Researcher: One face of a Streptomyces phosphopantetheine-binding protein mixes exposed hydrophobic side chains with acids and bases. How does an antibody Fv cover the greasy part while satisfying the charges around it?

The target is: MKPAEIAALMAEVLQVNEFTEHDNFFELGGSSLLAVALVSKINEKSSAEVSLIDLIYAPTAAGITERLARGGAR

The starting Fv is: VH: EVQLLQSGAELVRPGALVKLSCKASGFSVTRLKIHWVKQRPEQGLEWFGWIFSRVDYIIYDPKFQGKASITADTSSNTAYLQLSSLTSEDTAVYYCAGRSISNPDKVYWGQGTSVTVSS VL: DVLMTQTPLSLPVSLGDQASISCRSSQSIEEDLDGPPLEWYLQKPGQSPKLLIYKASNRASGVPDRFSGSGSGTDFTLKISRVEAEDLGVYYCFQDDEDNRTFGGGTKLEIK

Backbone model:
């Protein structure tokens, strides 16, 4: 997935109009339930899998994209 | 200005339990990963856990599993460290350190809490 | 576990000298987006540690430019171009490879 696609999922989950590739999911309203929902949506659209701990270590669309390029969760 | 204020020194007997506090001010504790670090007298630093209370995620170093219990109370903006079954090996200064979830160059250290375990 | 070995254990210097401190890991430290998750801290006597370098080479806010970090894989270096009195203390490297988090054993920078 591209960073812009993941940023769009983050914006959808947070119900905001804009979310850049470098915005922090947890700083812009990410909660426990929203974090689980985001991870689920990413894993539905990706051949690799990420987890909640990946989002904590990489809470931006750019960071998650890099993890997906490595084949998902550590 | 973000500050972490730790509770005062503890003098305790072997086998006791102690609960240390780390109160954040100027910043919500939910925006920090709160790390706990042990430093025995004249020794180096030893990491043993962190909590990210935004999502209630806790990691322990396996060597401290069962010894340490890490919690946070968002209503009081305070992280806690509980140490059980104390021995002389637990005599140390215990630091909390808050890492910003958003700014990797932002680490806020508490002043440390001295715990002395004596018979 | 990842072991972090610092050398030297003690580094006596004169003020104005260049200082170089080494940190070696038992396993390669994987880079992520902005570099390897390798940090350098200074602990002055009676004080809490202070972050100097994050992601191996980035100076933390307020850290003088005489401090520089470098390295990748298993080998990391902290350099101080001109040691000043406020630079004295114990230096620690720290890594977080997400499976474990480890400090080095420390390097004491002290007056010769």
């Amino acid at each position: 997935m591209k960073p812009a696609e993941i940023a769009a999922l983050m914006a959808e989950v947070l119900q905001v109009n804009e979310f850049t590739e470098h915005d922090n999911f947890f700083e812009l309203g990410g909660s426990s339930l929203l974090a689980v929902a985001l991870v689920s949506k990413i894993n539905e659209k990706s051949s690799a899998e990420v987890s909640l701990i990946d989002l904590i270590y990489a809470p931006t669309a750019a960071g998650i994209t890099e993890r997906l390029a490595r084949g998902g969760a550590r | 200005e973000v500050q972490l204020l730790q509770s005062g020194a503890e003098l305790v007997r072997p086998g006791a339990l102690v609960k240390l506090s780390c109160k954040a001010s100027g910043f919500s504790v939910t925006r920090l990963k709160i790390h706990w670090v042990k430093q025995r007298p004249e020794q180096g630093l030893e990491w043993f856990g962190w909590i990210f209370s935004r999502v209630d995620y806790i990691i322990y170093d396996p060597k401290f599993q069962g010894k340490a219990s890490i919690t946070a109370d968002t209503s009081s903006n305070t992280a806690y460290l509980q140490l059980s079954s104390l021995t002389s090996e637990d005599t140390a200064v215990y630091y909390c350190a808050g890492r910003s979830i958003s700014n990797p160059d932002k680490v806020y250290w508490g002043q440390g809490t001295s715990v002395t375990v004596s018979s | 576990d990842v072991l972090m070995t610092q050398t030297p254990l003690s580094l006596p210097v004169s003020l104005g000298d260049q200082a170089s401190i080494s940190c070696r890991s038992s396993q390669s430290i994987e880079e992520d987006l902005d570099g390897p998750p390798l940090e350098w801290y200074l602990q002055k006597p009676g004080q809490s540690p202070k972050l100097l370098i994050y992601k191996a080479s980035n100076r933390a806010s307020g850290v003088p430019d005489r401090f520089s970090g470098s390295g990748s894989g298993t080998d990391f270096t902290l350099k101080i171009s001109r040691v000043e009195a406020e630079d004295l203390g114990v230096y620690y490297c720290f890594q977080d490879d997400e499976d474990n988090r480890t400090f080095g054993g420390g390097t004491k920078l002290e007056i010769k």

Modeller: All structures and outcomes here are computed, and none is measured. Numbering is sequential along each chain, and binder residues carry VH or VL. At the start, VH Trp50, Phe52 and Tyr57 cover a largely helical target patch of Phe26, Leu52, Ile53, Ile56 and Tyr57, while acidic VL loops face target arginines.

Researcher: What happens with VH S102G and VL D96S?

Modeller: The pair is predicted to destabilize the complex greatly. In the starting design, VH Ser102 in CDR-H3 rests against target Asn24 and Glu27, and VL Asp96 in CDR-L3 hydrogen-bonds to target Tyr57. Both swaps trim those side chains, but the variant has no reliable pose to show which matters.

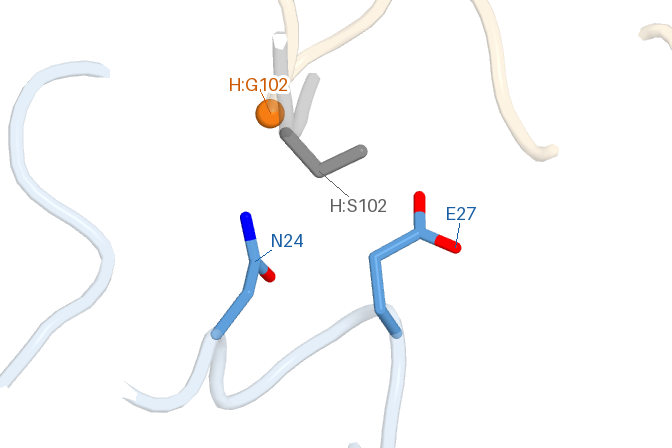
VH S102G beside target Asn24 and Glu27, with the old side chain gray, the new one orange and target residues blue. Throughout, dashed lines are the polar contacts of just the one model drawn; only those that persist from model to model count as bonds in the text.

Researcher: And VH Y57N with VH S102D?

Modeller: A large destabilization is predicted, with no dependable pose. VH Tyr57 in CDR-H2 normally covers target Leu52, Ile53 and Ile56, which a small polar asparagine probably does poorly. VH Asp102 could also repel target Glu27.

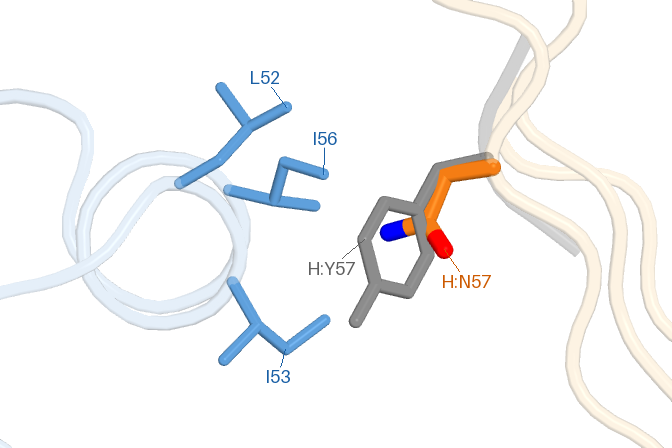
VH Y57N laid onto the earlier pose, with target Leu52, Ile53 and Ile56.

Researcher: How about VH S102H with VL D99E?

Modeller: That is predicted to destabilize the complex. VH His102 keeps the serine's contact with target Glu27 but loses Asn24. In CDR-L3, VL Asp99 only grazes target Arg74, whereas the longer glutamate forms a salt bridge with it. That bridge evidently isn't enough to carry the pair.

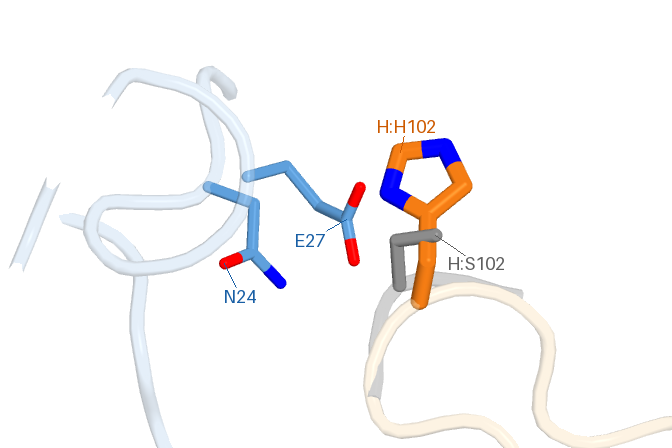
VH S102H near target Asn24 and Glu27.

Researcher: What of VH Y57T with VH S102A?

Modeller: The complex is predicted to be much less stable, and its pose is uncertain. Threonine probably cannot span target Leu52, Ile53 and Ile56 as the ring does, though the alanine, which removes a hydroxyl near target Glu27, may share the blame.

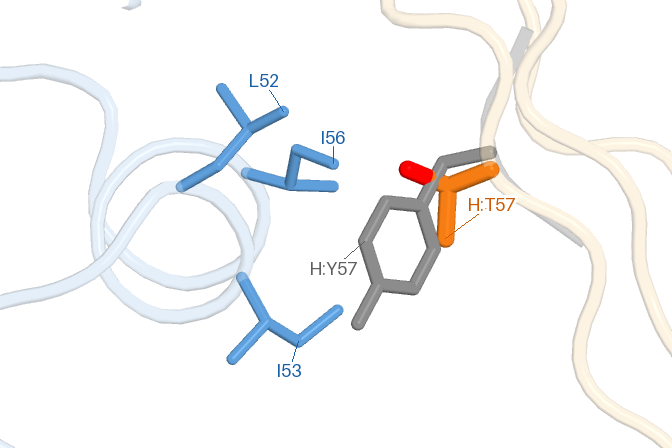
VH Y57T placed on the earlier pose, beside target Leu52, Ile53 and Ile56.

Researcher: And VH Y57F with VH P104R?

Modeller: These are predicted to stabilize the complex, and both enter the running best. VH Phe57 covers target Leu52, Ile53 and Ile56 just as tyrosine does, suggesting that this greasy patch needs the ring but not the hydroxyl. In CDR-H3, VH Pro104 has no lasting target contact, and arginine merely brushes target Tyr57. VH Trp50 loses touch with target Ile53. These contacts don't settle which swap helps.

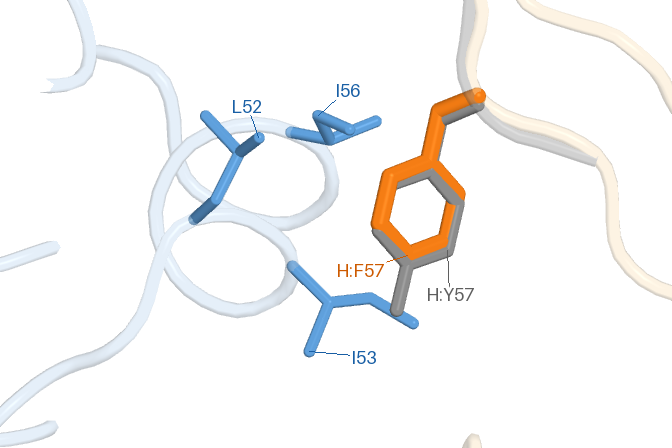
VH Y57F against target Leu52, Ile53 and Ile56.

Researcher: What do VL E30D and VL E98K do?

Modeller: They are predicted to stabilize the complex further, so both are carried forward. VL Glu98 in CDR-L3 bridges to target Arg67 but sits close to the like charge of target Asp54. Lysine gives up Arg67, forms a salt bridge with Asp54 and lies against target Ile53 and Tyr57. In CDR-L1, VL Asp30 settles against target Arg70, which the glutamate only skims in the previous running best, and VL Asp32 gains a bridge to Arg70. VH Lys33 also reaches target Ile56, while VL Arg101 loses its hydrogen bond to target Tyr57. Turning repulsion into attraction is a plausible cause, though neither swap is isolated.

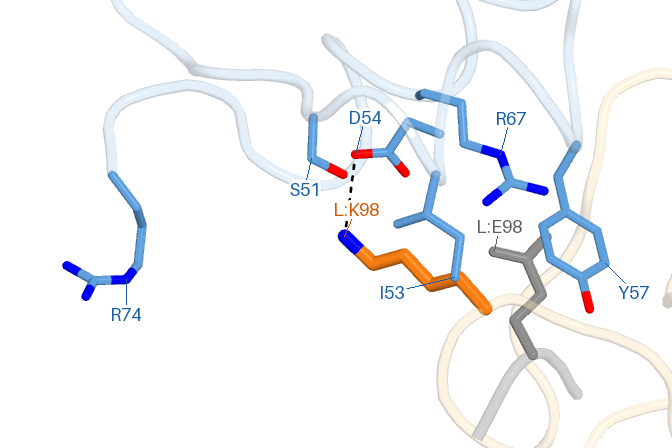
VL E98K among target Ser51, Ile53, Asp54, Tyr57, Arg67 and Arg74.

Researcher: What about VL I29V with VL P36N?

Modeller: The prediction is that they destabilize the complex. Neither CDR-L1 position holds a steady target contact before or after, so the effect is probably indirect, perhaps through loop shape. VL Leu33 gains a backbone hydrogen bond to target Glu66, but VL Asp30 slips off target Arg70, VH Lys33 off Ile56 and VH Ser102 off Asn24.

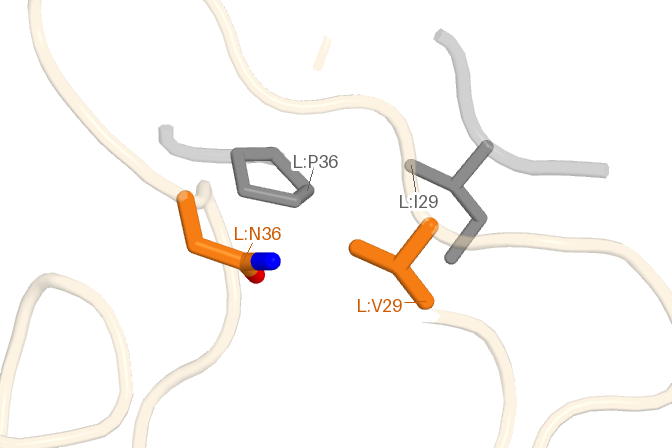
VL I29V and VL P36N, with no target residue close enough to draw.

Researcher: And VL I29V with VL D96E?

Modeller: This design is predicted to destabilize the complex sharply. VL Val29 stays away from the target, and VL Glu96 keeps the aspartate's hydrogen bond and packing with target Tyr57. Its extra length may shift the neighbours: VL Asp30 leaves target Arg70 and VH Lys33 leaves Ile56, although VH Ile101 gains Phe26 and VL Leu33 gains Glu66.

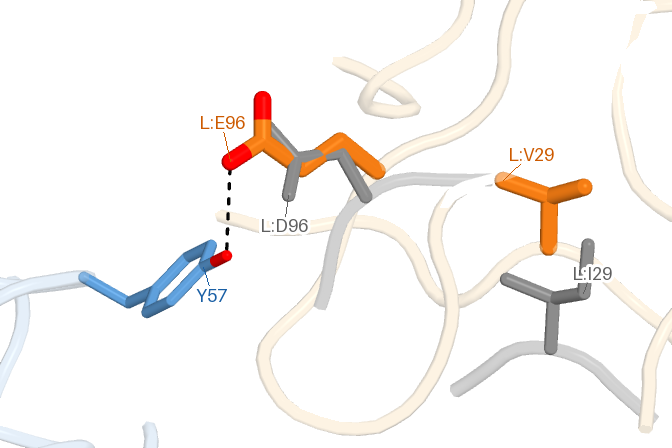
VL D96E and VL I29V, with target Tyr57.

Researcher: Suppose VL D32E accompanies VL D96E?

Modeller: Predicted stability falls steeply. VL Asp32 bridges target Arg67 and Arg70, but glutamate holds only Arg67. VL Glu96 still meets target Tyr57, while VL Asp30 loses Arg70 and VH Ser102 loses Asn24. Conserving charge apparently doesn't conserve the fit.

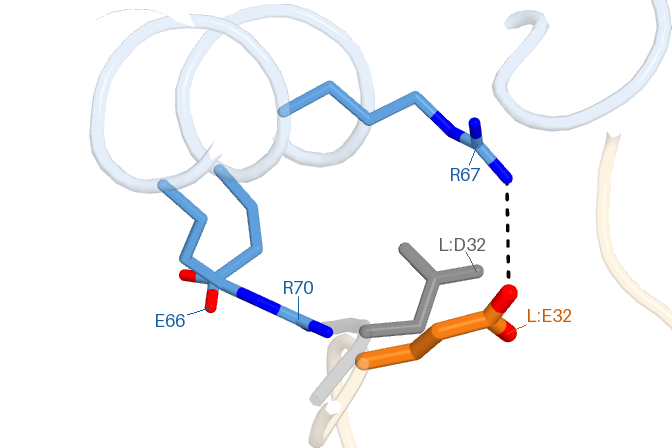
VL D32E near target Glu66, Arg67 and Arg70.

Researcher: What follows from VH R31Y with VL D96R?

Modeller: They are predicted to destabilize the complex severely, leaving no trustworthy pose. Tyrosine cannot replace the salt bridge from VH Arg31 in CDR-H1 to target Glu27. VL Arg96 puts a long cation where a short acid hydrogen-bonds to target Tyr57. Either could be costly.

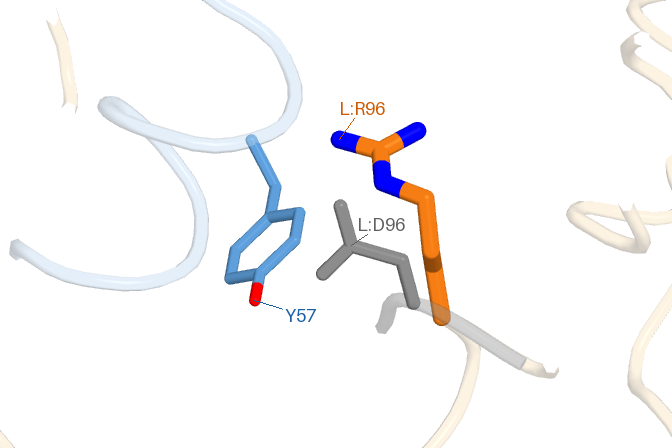
VL D96R overlaid on the earlier pose, beside target Tyr57.

Researcher: And VL P36N with VL D96E?

Modeller: Here the complex is predicted to be destabilized. VL Asn36, like the proline, makes no steady contact, and VL Glu96 retains target Tyr57. VL Arg101 regains its bond to that tyrosine, among other gains, but VL Asp30 and Asp32 both lose target Arg70, which may outweigh them.

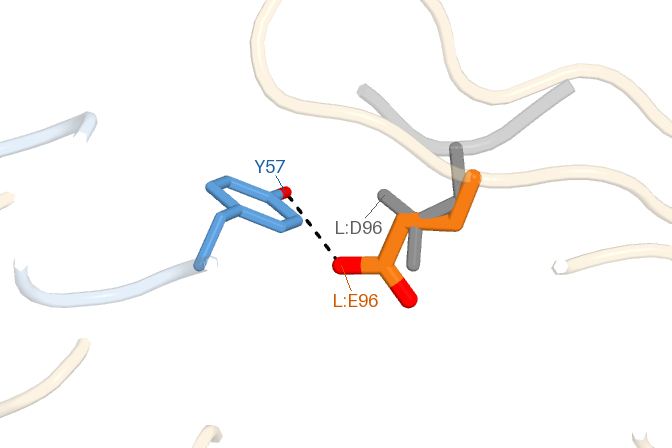
VL D96E next to target Tyr57.

Researcher: How does VH S53A fare with VL D96E?

Modeller: A large loss of stability is predicted. VH position 53 in CDR-H2 has no steady target contact either way, and VL Glu96 still bonds to target Tyr57. Despite gains elsewhere, VL Asp30 again loses target Arg70. That loss recurs in every design with VL Glu96, which casts suspicion on the longer acid, though it never appears alone.

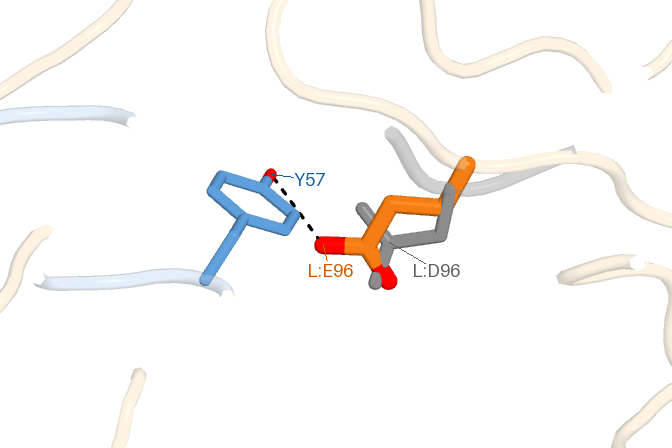
VL D96E with target Tyr57.

Researcher: And VH S53A with VL D32E?

Modeller: This too is predicted to destabilize the complex greatly. VL Glu32 again keeps target Arg67 and drops Arg70. VH Ala53 stays off the target, but VH Ile101 trades target Ile56 for Phe26, and VH Ser102 loses Asn24. The missing bridge or a shift in the VH loops could be responsible.

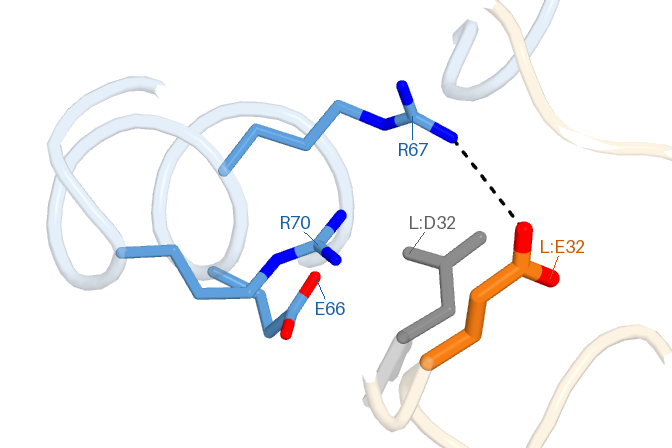
VL D32E facing target Glu66, Arg67 and Arg70.

Researcher: What about VH F52G with VL D97Y?

Modeller: The pair is predicted to be strongly destabilizing, and no convincing pose emerges. Glycine removes the CDR-H2 ring that covers target Phe26 and Ile56. Tyrosine removes the CDR-L3 charge with which VL Asp97 bridges target Arg67 and Arg70. Both losses plausibly contribute.

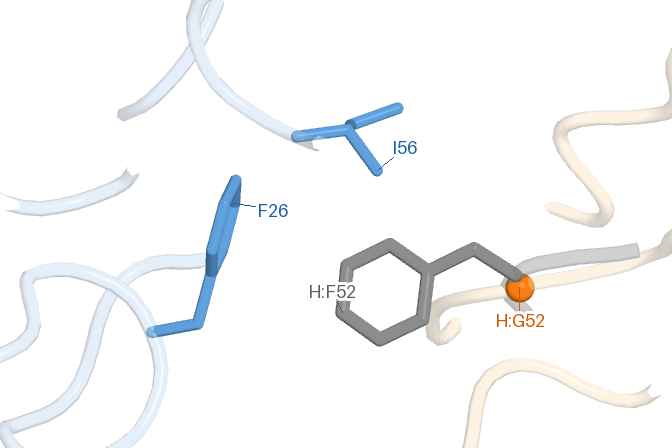
VH F52G superposed on the earlier pose, with target Phe26 and Ile56.

Researcher: And VH K33I with VL I29V?

Modeller: These are predicted to stabilize the complex, and both join the running best. In CDR-H1, VH Ile33 touches target Ile56 as lysine does, but without bringing a charge to a hydrophobic surface. VH Ile101 gains target Phe26, while VH Ser102 loses Asn24 and VL Lys98 loses Tyr57. VL Val29 still makes no steady contact and also occurs in designs predicted to be less stable, so the isoleucine is the likelier cause, though that is an inference.

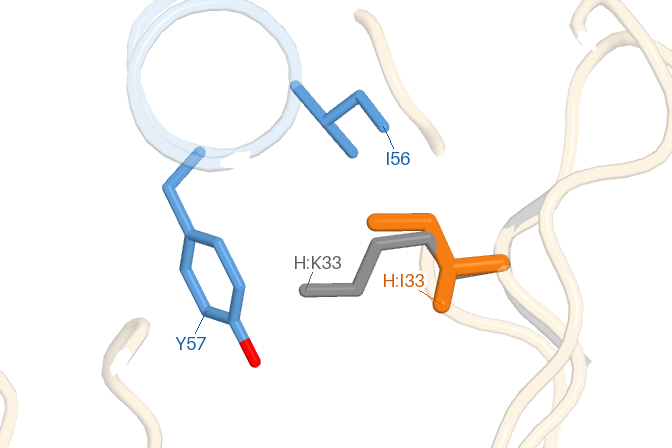
VH K33I beside target Ile56 and Tyr57.

Researcher: Which design is best overall?

Modeller: That last one, with VH K33I, Y57F and P104R, and VL I29V, E30D and E98K. Its complex is predicted to be far more stable than the starting one, and the interface is modelled with confidence.

Its sequence is: VH: EVQLLQSGAELVRPGALVKLSCKASGFSVTRLIIHWVKQRPEQGLEWFGWIFSRVDFIIYDPKFQGKASITADTSSNTAYLQLSSLTSEDTAVYYCAGRSISNRDKVYWGQGTSVTVSS VL: DVLMTQTPLSLPVSLGDQASISCRSSQSVDEDLDGPPLEWYLQKPGQSPKLLIYKASNRASGVPDRFSGSGSGTDFTLKISRVEAEDLGVYYCFQDDKDNRTFGGGTKLEIK

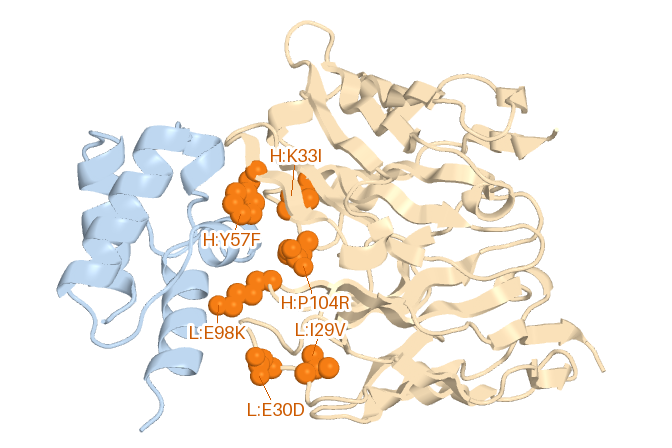
The whole final complex, with the target pale blue, the binder pale orange and side chains that differ from the start as orange spheres.

Researcher: So what does this target want from a binder?

Modeller: The predictions favor hydrophobic cover for target Phe26, Leu52, Ile53 and Ile56, supplied by rings at VH 50, 52 and 57 and isoleucines at VH 33, 59 and 101. Around that core, VH Arg31 pairs with target Glu27, VH Arg54 bonds to the backbone of target Phe26 and Gly30, and VL Lys98 pairs with target Asp54. Short acids suit the other side, with VL Asp30, Asp32 and Asp97 at the target's Arg67 and Arg70 cluster, and VL Asp96 at target Tyr57.

With the caveat that every swap comes paired, the predictions argue against shrinking the rings at VH 52 and 57, replacing VH Ser102, lengthening the acids at VL 32 and 96, or leaving an acid beside target Asp54.